# Mutating a nanobody against a bacterial transglutaminase-like protein

The target, a bacterial transglutaminase-like domain-containing protein: MLVRKRHPTAADLGLTAEEARLLRPLSTPWRIQEFLVGLSANFEDQGDTLRSVRGVLRHRRAHCIEAAFTAACALWLHGEPPLLMDLVAKGDSDHVIALFRRNGCWGAISKSNHVWLRWRDPVYRNLRELAMSYFHEYANDDRRKTLRTHSDAVDLRQFDIEDWVTNEDDCWDVGAALDDAPHHRLITPAQTRTLMPRDDMEMRADDLVQYESADRKRARRY

The starting nanobody, 122 residues long: EVQLVESGGGLVQPGRSLTLSCAASGFKIKGNSMGWYRQAPGKQRELVALIFYRRITYADSVKGRFTISRDNAKNSIYLQMNSLRPEDTALYYCAKGKFFGRDTEPEDMQYWGQGTQVTVSS

Predicted complex (target, then binder):
Amino acid sequence: MLVRKRHPTAADLGLTAEEARLLRPLSTPWRIQEFLVGLSANFEDQGDTLRSVRGVLRHRRAHCIEAAFTAACALWLHGEPPLLMDLVAKGDSDHVIALFRRNGCWGAISKSNHVWLRWRDPVYRNLRELAMSYFHEYANDDRRKTLRTHSDAVDLRQFDIEDWVTNEDDCWDVGAALDDAPHHRLITPAQTRTLMPRDDMEMRADDLVQYESADRKRARRY
Amino acid sequence: EVQLVESGGGLVQPGRSLTLSCAASGFKIKGNSMGWYRQAPGKQRELVALIFYRRITYADSVKGRFTISRDNAKNSIYLQMNSLRPEDTALYYCAKGKFFGRDTEPEDMQYWGQGTQVTVSS
């Protein structure tokens, strides 16, 4: 290799020695996935949050967007761009994933309470293929398939590290930018009107969750 | 338990002002998408104003006349309505949207208040 691309050190990202110790072993997307799935769920019992990487590592729990920030930071620490993608639903919760590439194909790191909205191997030729891999399992309690759009890849290098890595408060500027990113329709309005409902077996599978909460209605949103 | 309680509605003459208030409980409004919607008799519920963090969206029909604001300490949002017109007559609702404020359709709102009536007539 004649040219080496510089990637950030833990110090460049403002990480403490302890934070660096937690992230440095996460040298592959799969190791990042395992770490994040091992964290507790953040059910937002005390109101909506958008914790930074520091907040996640401190509290040892995360919802999907907070986990995506942490995944992006770990990817960046290991020389890969910190890319997120927003998956937007109608009549259902949105979901955010971290993106990585292998051999020209996209994969995803994704924390979810549900079986279906998780890891994706890097076999997708484009972002639409990746987003559509979630389509049939992305559904609400009314048996409706709800996934509608996906964003462009959002590169978190456009923000200061204080905005999403070391922020001691909620990262609302980054959250707003994910919301404001260009989104692309996955299916047409005509197709939306003809979708079949989820059957009983599919709905029972949605009841399988990784993280338990006394507030089951709240937990089902994550 | 999430609750949204509107107040401040009433009967006013055209050209006058009103301030609506919405007190939220069961969650913190800071960082949440919060909005005002209205429904006139025989019409569909429509967006009036939405606030999410630093971003504010107004319906075209109220731009320049209405102002949404937020008081995080009181966990409340407000709608200042100036230069009221008869077509502003409606039941006004406070609503909490999804985590991000992109979707403005009523079906995408998570929680609603009971509404407060505003009537603009001579």

The site on the target combines a helix, running through Trp172, Ala176, Asp179 and Asp180, with loops around Asp45 to Leu50 and Lys90 to Asp94. It is rich in acidic side chains, with hydrophobic and basic ones among them.

All the structures and outcomes here are computed from predicted complexes and their interfaces, not measured. Residues are numbered sequentially along each chain, not by an antibody scheme. Each mutant is compared with the parent sequence, meaning the best design so far.

## Arg54 to Lys, Phe99 to Tyr, Asp103 to Tyr

The first mutant changes the nanobody's Arg54 to Lys in CDR2, the second binding loop, and Phe99 and Asp103 to Tyr in CDR3. The starting design cannot be placed reliably on the target, so its contacts are unknown.

Predicted binding is reduced. The mutant's placement is also uncertain, leaving no contacts to explain why.

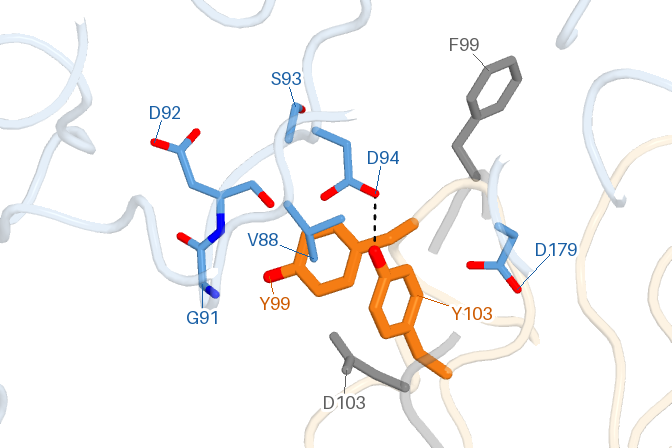
Phe99 to Tyr and Asp103 to Tyr near target Val88, Asp92 and Asp94, with the old binder laid onto the new pose, old side chains in gray, new ones in orange and target residues in blue. Here and below, any dashes link polar atoms that lie close in one sampled model; the discussion ignores those that don't recur across predictions.

## Tyr53 to Ile, Arg55 to Tyr, Arg102 to Asn

Here CDR2 takes Tyr53 to Ile and Arg55 to Tyr, while CDR3 takes Arg102 to Asn. None has a known partner in the parent sequence.

The combination is computed to be unfavorable, again without a dependable pose. Losing two positive charges may be costly against an acidic site, though that is an inference from chemistry alone.

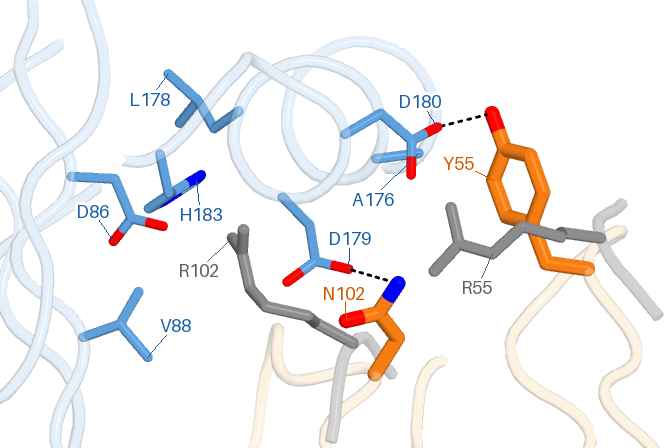
Arg102 to Asn and Arg55 to Tyr, with target Asp86, Val88, Asp179 and Asp180.

## Lys98 to Pro

A single CDR3 mutation, Lys98 to Pro, replaces a flexible, charged residue of unknown contacts with a ring that restricts the backbone.

Predicted binding is essentially unchanged, and the starting design remains the parent sequence. Proline here is not enough to give the model a settled pose.

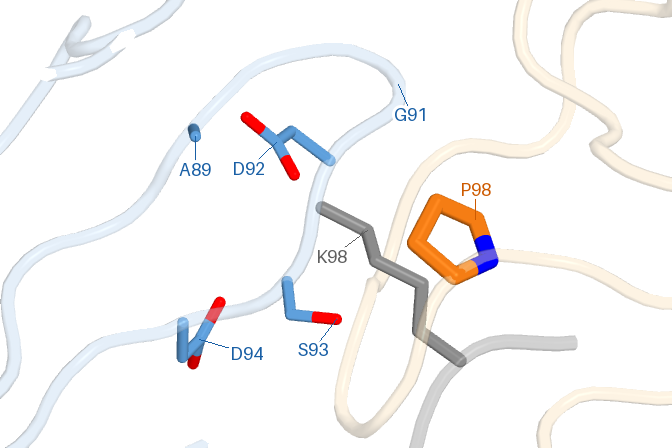
Lys98 to Pro beside the target loop from Gly91 to Asp94.

## Tyr53 to Arg, Gly101 to Lys, Glu105 to Val

Tyr53 to Arg in CDR2 joins Gly101 to Lys and Glu105 to Val in CDR3. All three make the nanobody more positive, at positions with no assigned contacts.

The result is reduced predicted binding, with the complex still uncertain. Simply adding positive charge does not appear to satisfy this acidic surface.

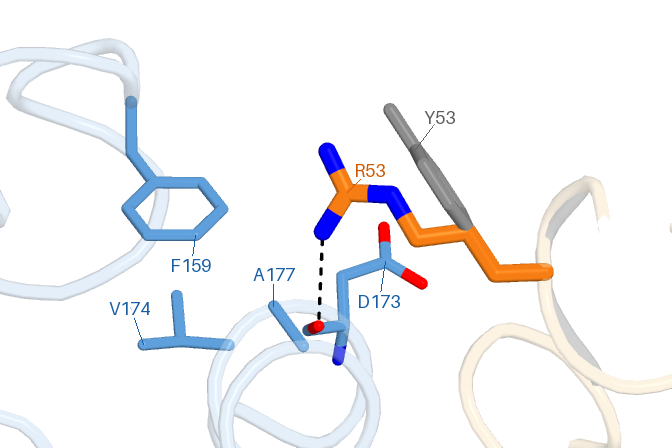
Tyr53 to Arg near target Phe159, Asp173 and Ala177, with the old binder laid onto the new pose.

## Tyr53 to Leu

This mutant changes only Tyr53 to Leu, trading a CDR2 aromatic ring with no known partner for a smaller aliphatic group.

Predicted binding is greatly improved, and this becomes the parent sequence. The nanobody now has a credible pose, with Leu53 resting against Trp172 and Ala176 of the target helix. Leucine's size and shape probably suit a hydrophobic spot that accommodates tyrosine poorly. The earlier Ile and Arg came with other mutations, so neither offers a clean comparison.

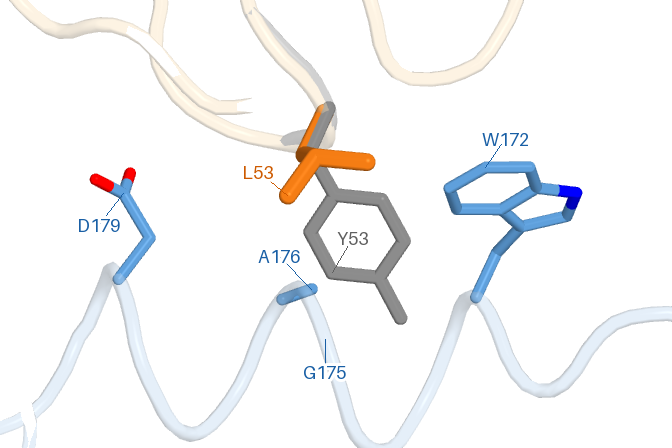
Tyr53 to Leu near target Trp172 and Ala176, with the old binder superimposed on the new pose.

## Lys28 to Thr, Asn32 to Tyr, Lys98 to Pro

Lys28 to Thr and Asn32 to Tyr in CDR1 accompany another try of Lys98 to Pro. In the parent sequence, Lys28 grazes target Asp48 and Asp170, and Asn32 hydrogen-bonds to Asp48. Lys98 lies against target Gly91 and Asp92, bonding to the Gly91 backbone.

The set is computed to be favorable, and all three carry forward. Tyr32 keeps the Asp48 bond, packs against that residue and adds a hydrogen bond to the target's Asp45 backbone. Thr28 lightly touches target Gln46, Pro98 retains the Asp92 contact, and the nanobody's Phe100 gains one with target Leu50. Tyrosine's longer reach and a stiffer CDR3 may both help, but their contributions cannot be separated.

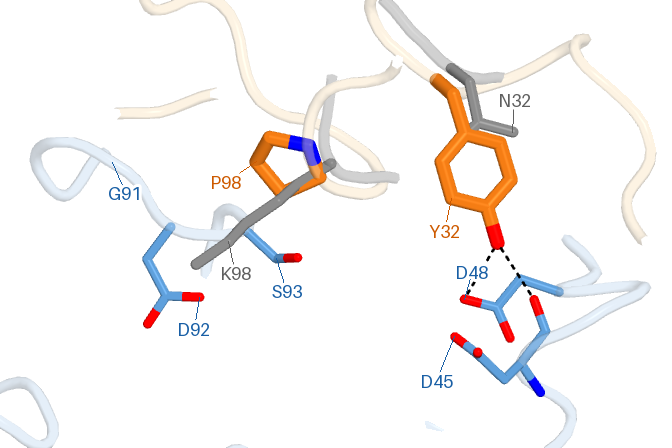
Lys98 to Pro and Asn32 to Tyr, with target Asp45, Asp48, Gly91 and Asp92.

## Lys30 to Glu, Pro98 to Lys, Phe99 to Tyr

Next come Lys30 to Glu in CDR1, with Pro98 to Lys and Phe99 to Tyr in CDR3. Lys30 leans on target Trp172 and Pro98 on target Asp92. Phe99 contacts target Asp48 and Trp172, while its backbone bonds to Ser93.

Predicted binding is reduced, so none is kept. Yet the mutant gains hydrogen bonds: Glu30 to target Trp172, Tyr99 to target His63 and the Thr49 backbone, and Asp103 to the target's Asp92 backbone. Lys98 still meets Asp92, but Phe100 loses target Leu50. The contacts do not readily explain the result; losing proline's rigidity or burying a hydroxyl might outweigh the new bonds.

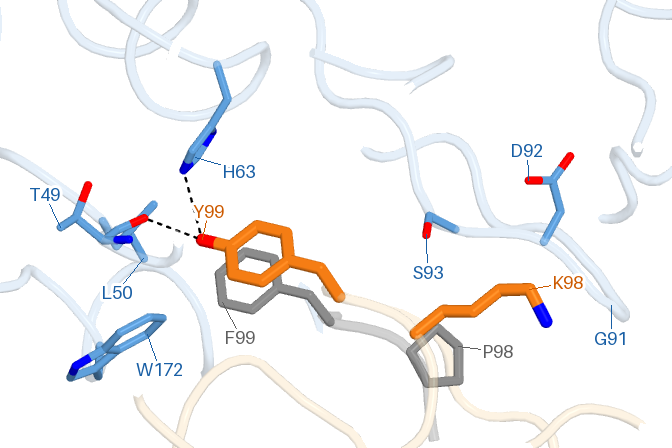
Phe99 to Tyr and Pro98 to Lys, with target Thr49, His63, Asp92 and Trp172.

## Lys30 to Trp, Arg55 to His, Glu105 to Leu

Each binding loop receives one mutation: Lys30 to Trp, Arg55 to His and Glu105 to Leu. Beforehand, Lys30 contacts target Trp172, Arg55 holds target Asp179 through a salt bridge and a bond to its backbone, and Glu105 just reaches target Lys90.

This is computed to be strongly unfavorable, and the pose becomes unreliable. Histidine, shorter and mostly neutral, would struggle to replace the salt bridge, although either new hydrophobic residue could also contribute.

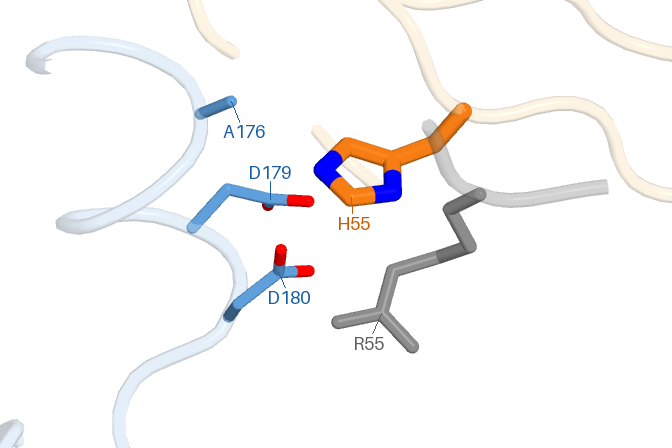
Arg55 to His beside target Ala176, Asp179 and Asp180.

## Leu53 to Ala

Leu53 to Ala trims the CDR2 side chain that sits against target Ala176 down to a methyl group.

Predicted binding is sharply reduced, and the nanobody can no longer be placed with confidence. Together with the tyrosine comparison, this suggests a narrow size preference: alanine seems too short to fill the space against the helix, and tyrosine too bulky or polar.

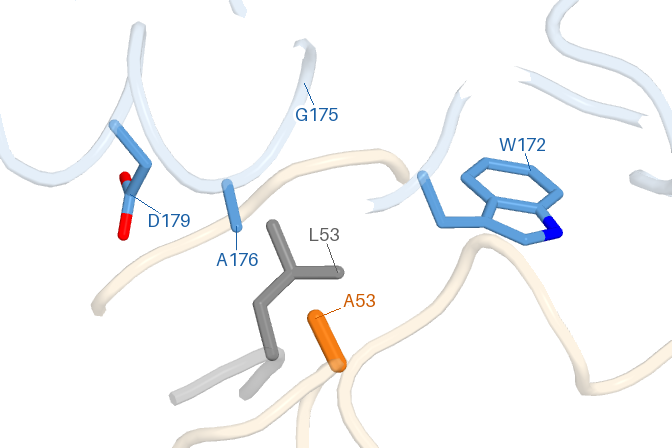
Leu53 to Ala, with target Trp172, Gly175, Ala176 and Asp179.

## Pro98 to His, Phe99 to Leu, Asp108 to Thr

Pro98 to His, Phe99 to Leu and Asp108 to Thr all fall in CDR3. Pro98 touches target Asp92, Phe99 lies against target Asp48 and Trp172, and Asp108 forms a salt bridge with target Lys90 while contacting Gly91.

The mutant shows a large reduction in predicted binding and has no trustworthy pose. It gives up a backbone restraint, an aromatic ring and a charge pair at once, and any of these could matter.

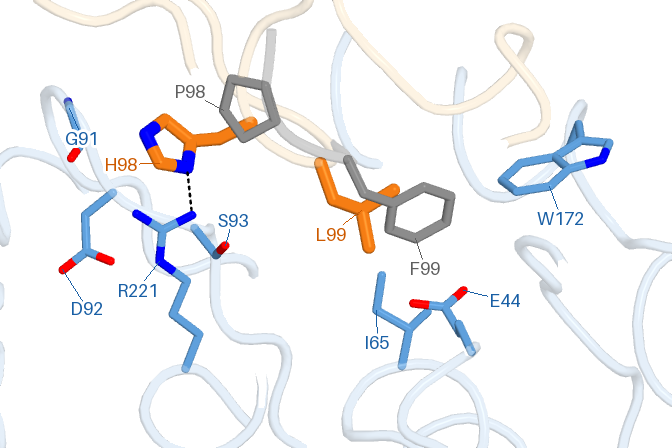
Phe99 to Leu and Pro98 to His, with target Ile65, Asp92, Ser93 and Trp172.

## Arg54 to Phe, Phe99 to Trp, Asp108 to Gln

This mutant combines Arg54 to Phe, Phe99 to Trp and Asp108 to Gln. In CDR2, Arg54 rests on target Ala176 and pairs with Asp180. Phe99 adjoins target Asp48 and Trp172, and Asp108 pairs with target Lys90.

These mutations are computed to be highly unfavorable, leaving no reliable contacts to inspect. Removing two salt bridges is a plausible cause, and tryptophan may also crowd the space that phenylalanine occupies.

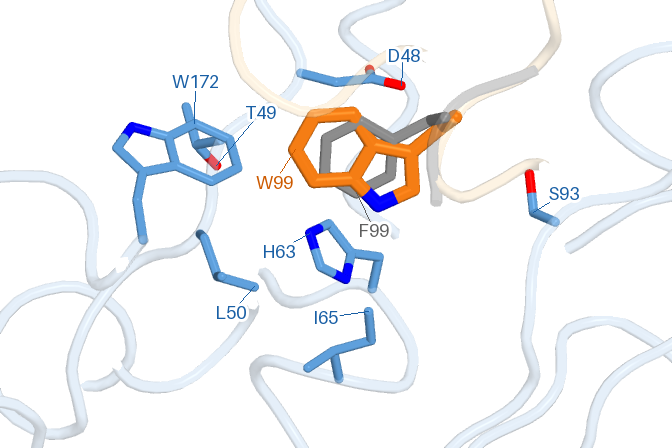
Phe99 to Trp near target Asp48, His63 and Trp172, with the mutant laid onto the earlier design's pose.

## Gly26 to Leu, Lys30 to Glu, Glu105 to Asp

CDR1 takes Gly26 to Leu and Lys30 to Glu, and CDR3 takes Glu105 to Asp. Gly26 and Glu105 only brush target Gln46 and Lys90, respectively, while Lys30 packs against target Trp172.

Predicted binding is improved, making this the parent sequence. Asp105 forms a salt bridge with Lys90, and Glu30 both packs against and hydrogen-bonds to Trp172. Leu26 skims target Asp45 to Gly47, and Tyr32 gains a bond to the target's Asp48 backbone.

The shorter acid may be better positioned for Lys90, but no mutation is isolated. Glu30 makes the same bond in an earlier, unfavorable mutant, so that bond alone guarantees nothing.

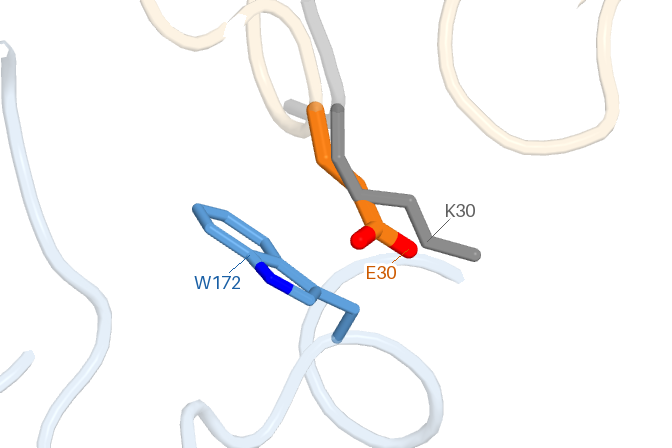
Lys30 to Glu beside target Trp172.

## Gly31 to Ser, Phe100 to Leu, Asp103 to Gly

Gly31 to Ser alters a CDR1 residue in faint contact with target Trp172, alongside Phe100 to Leu and Asp103 to Gly in CDR3. Phe100 nestles among target Ile65, Asp94 and Gly175, bonding backbone to backbone with Asp94. Asp103 lies against target Lys90 and Gly91 and bonds to the latter's backbone.

Predicted binding is greatly reduced, and the placement turns uncertain. Leucine may fill the ring's space poorly, while removing one glycine and adding another could reshape both loops.

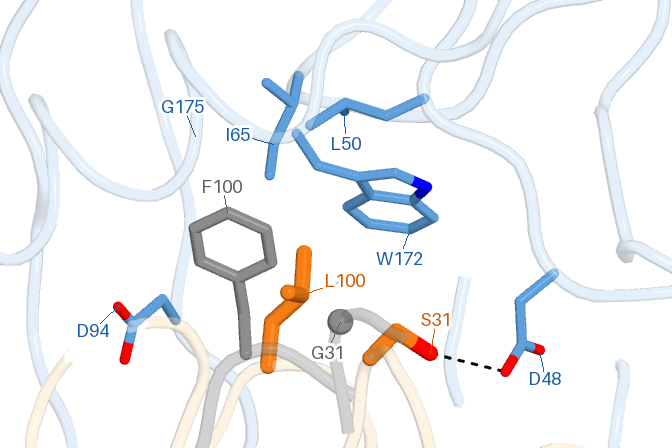
Phe100 to Leu and Gly31 to Ser, with target Ile65, Asp94, Trp172 and Gly175.

## Glu30 to Trp, Gly31 to Met, Phe52 to Thr

Glu30 to Trp and Gly31 to Met enlarge two CDR1 residues next to target Trp172, where Glu30 makes its hydrogen bond. Phe52 to Thr shrinks a CDR2 residue lying against target Asp179.

The trio is computed to be very unfavorable, with no dependable pose. Crowding near Trp172 or lost packing on the helix could be responsible. Both mutants containing Trp30 fare badly, though neither tests it alone.

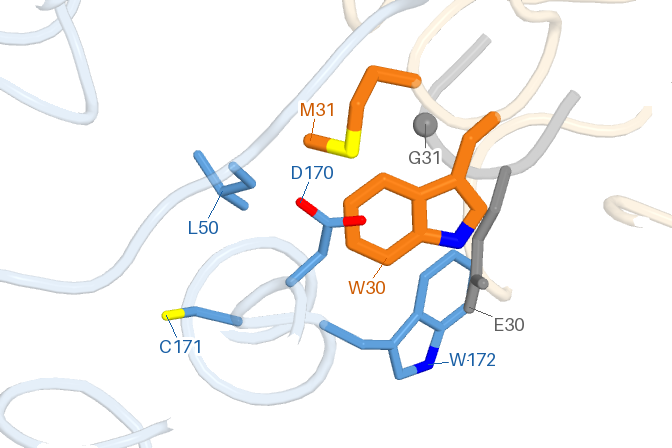
Glu30 to Trp and Gly31 to Met, with target Leu50, Asp170 and Trp172.

## The best design and what the target wants

The best design carries Tyr53 to Leu, then Lys28 to Thr, Asn32 to Tyr and Lys98 to Pro, then Gly26 to Leu, Lys30 to Glu and Glu105 to Asp. Its predicted binding is greatly improved over the start, and its interface is modelled with confidence.

Its sequence: EVQLVESGGGLVQPGRSLTLSCAASLFTIEGYSMGWYRQAPGKQRELVALIFLRRITYADSVKGRFTISRDNAKNSIYLQMNSLRPEDTALYYCAKGPFFGRDTDPEDMQYWGQGTQVTVSS

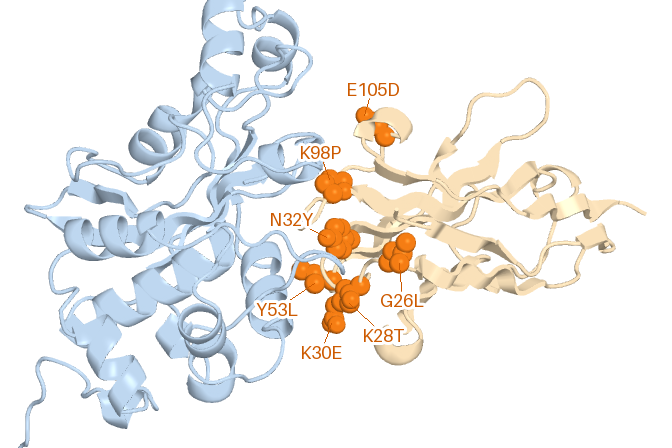
The whole final complex, with the target in pale blue, the nanobody in pale orange and side chains that differ from the start as orange spheres.

The predictions most clearly favor leucine at nanobody position 53, against target Ala176. The other preferences rest on grouped mutations and modelled contacts. They point to phenylalanines at 52, 99 and 100, meeting target Asp179, Trp172 and Ile65, respectively, with proline at 98 beside target Asp92. In CDR1, Thr28, Glu30 and Tyr32 hydrogen-bond to the target's Gln46 backbone, Trp172 and Asp48.

Charge appears best matched locally. Nanobody Arg54 pairs with target Asp173 and Asp180, Arg55 with Asp179, and Arg102 with Asp94 and Asp179. Aspartates at 103, 105 and 108 gather around target Lys90, the last two forming salt bridges.

The predictions argue against tyrosine or alanine at 53 and, more tentatively, against bulky residues at 30 and 31, replacing those three phenylalanines, or removing the paired charges. They favor a closely fitted hydrophobic center, with arginines facing the target's acids and aspartates facing its Lys90.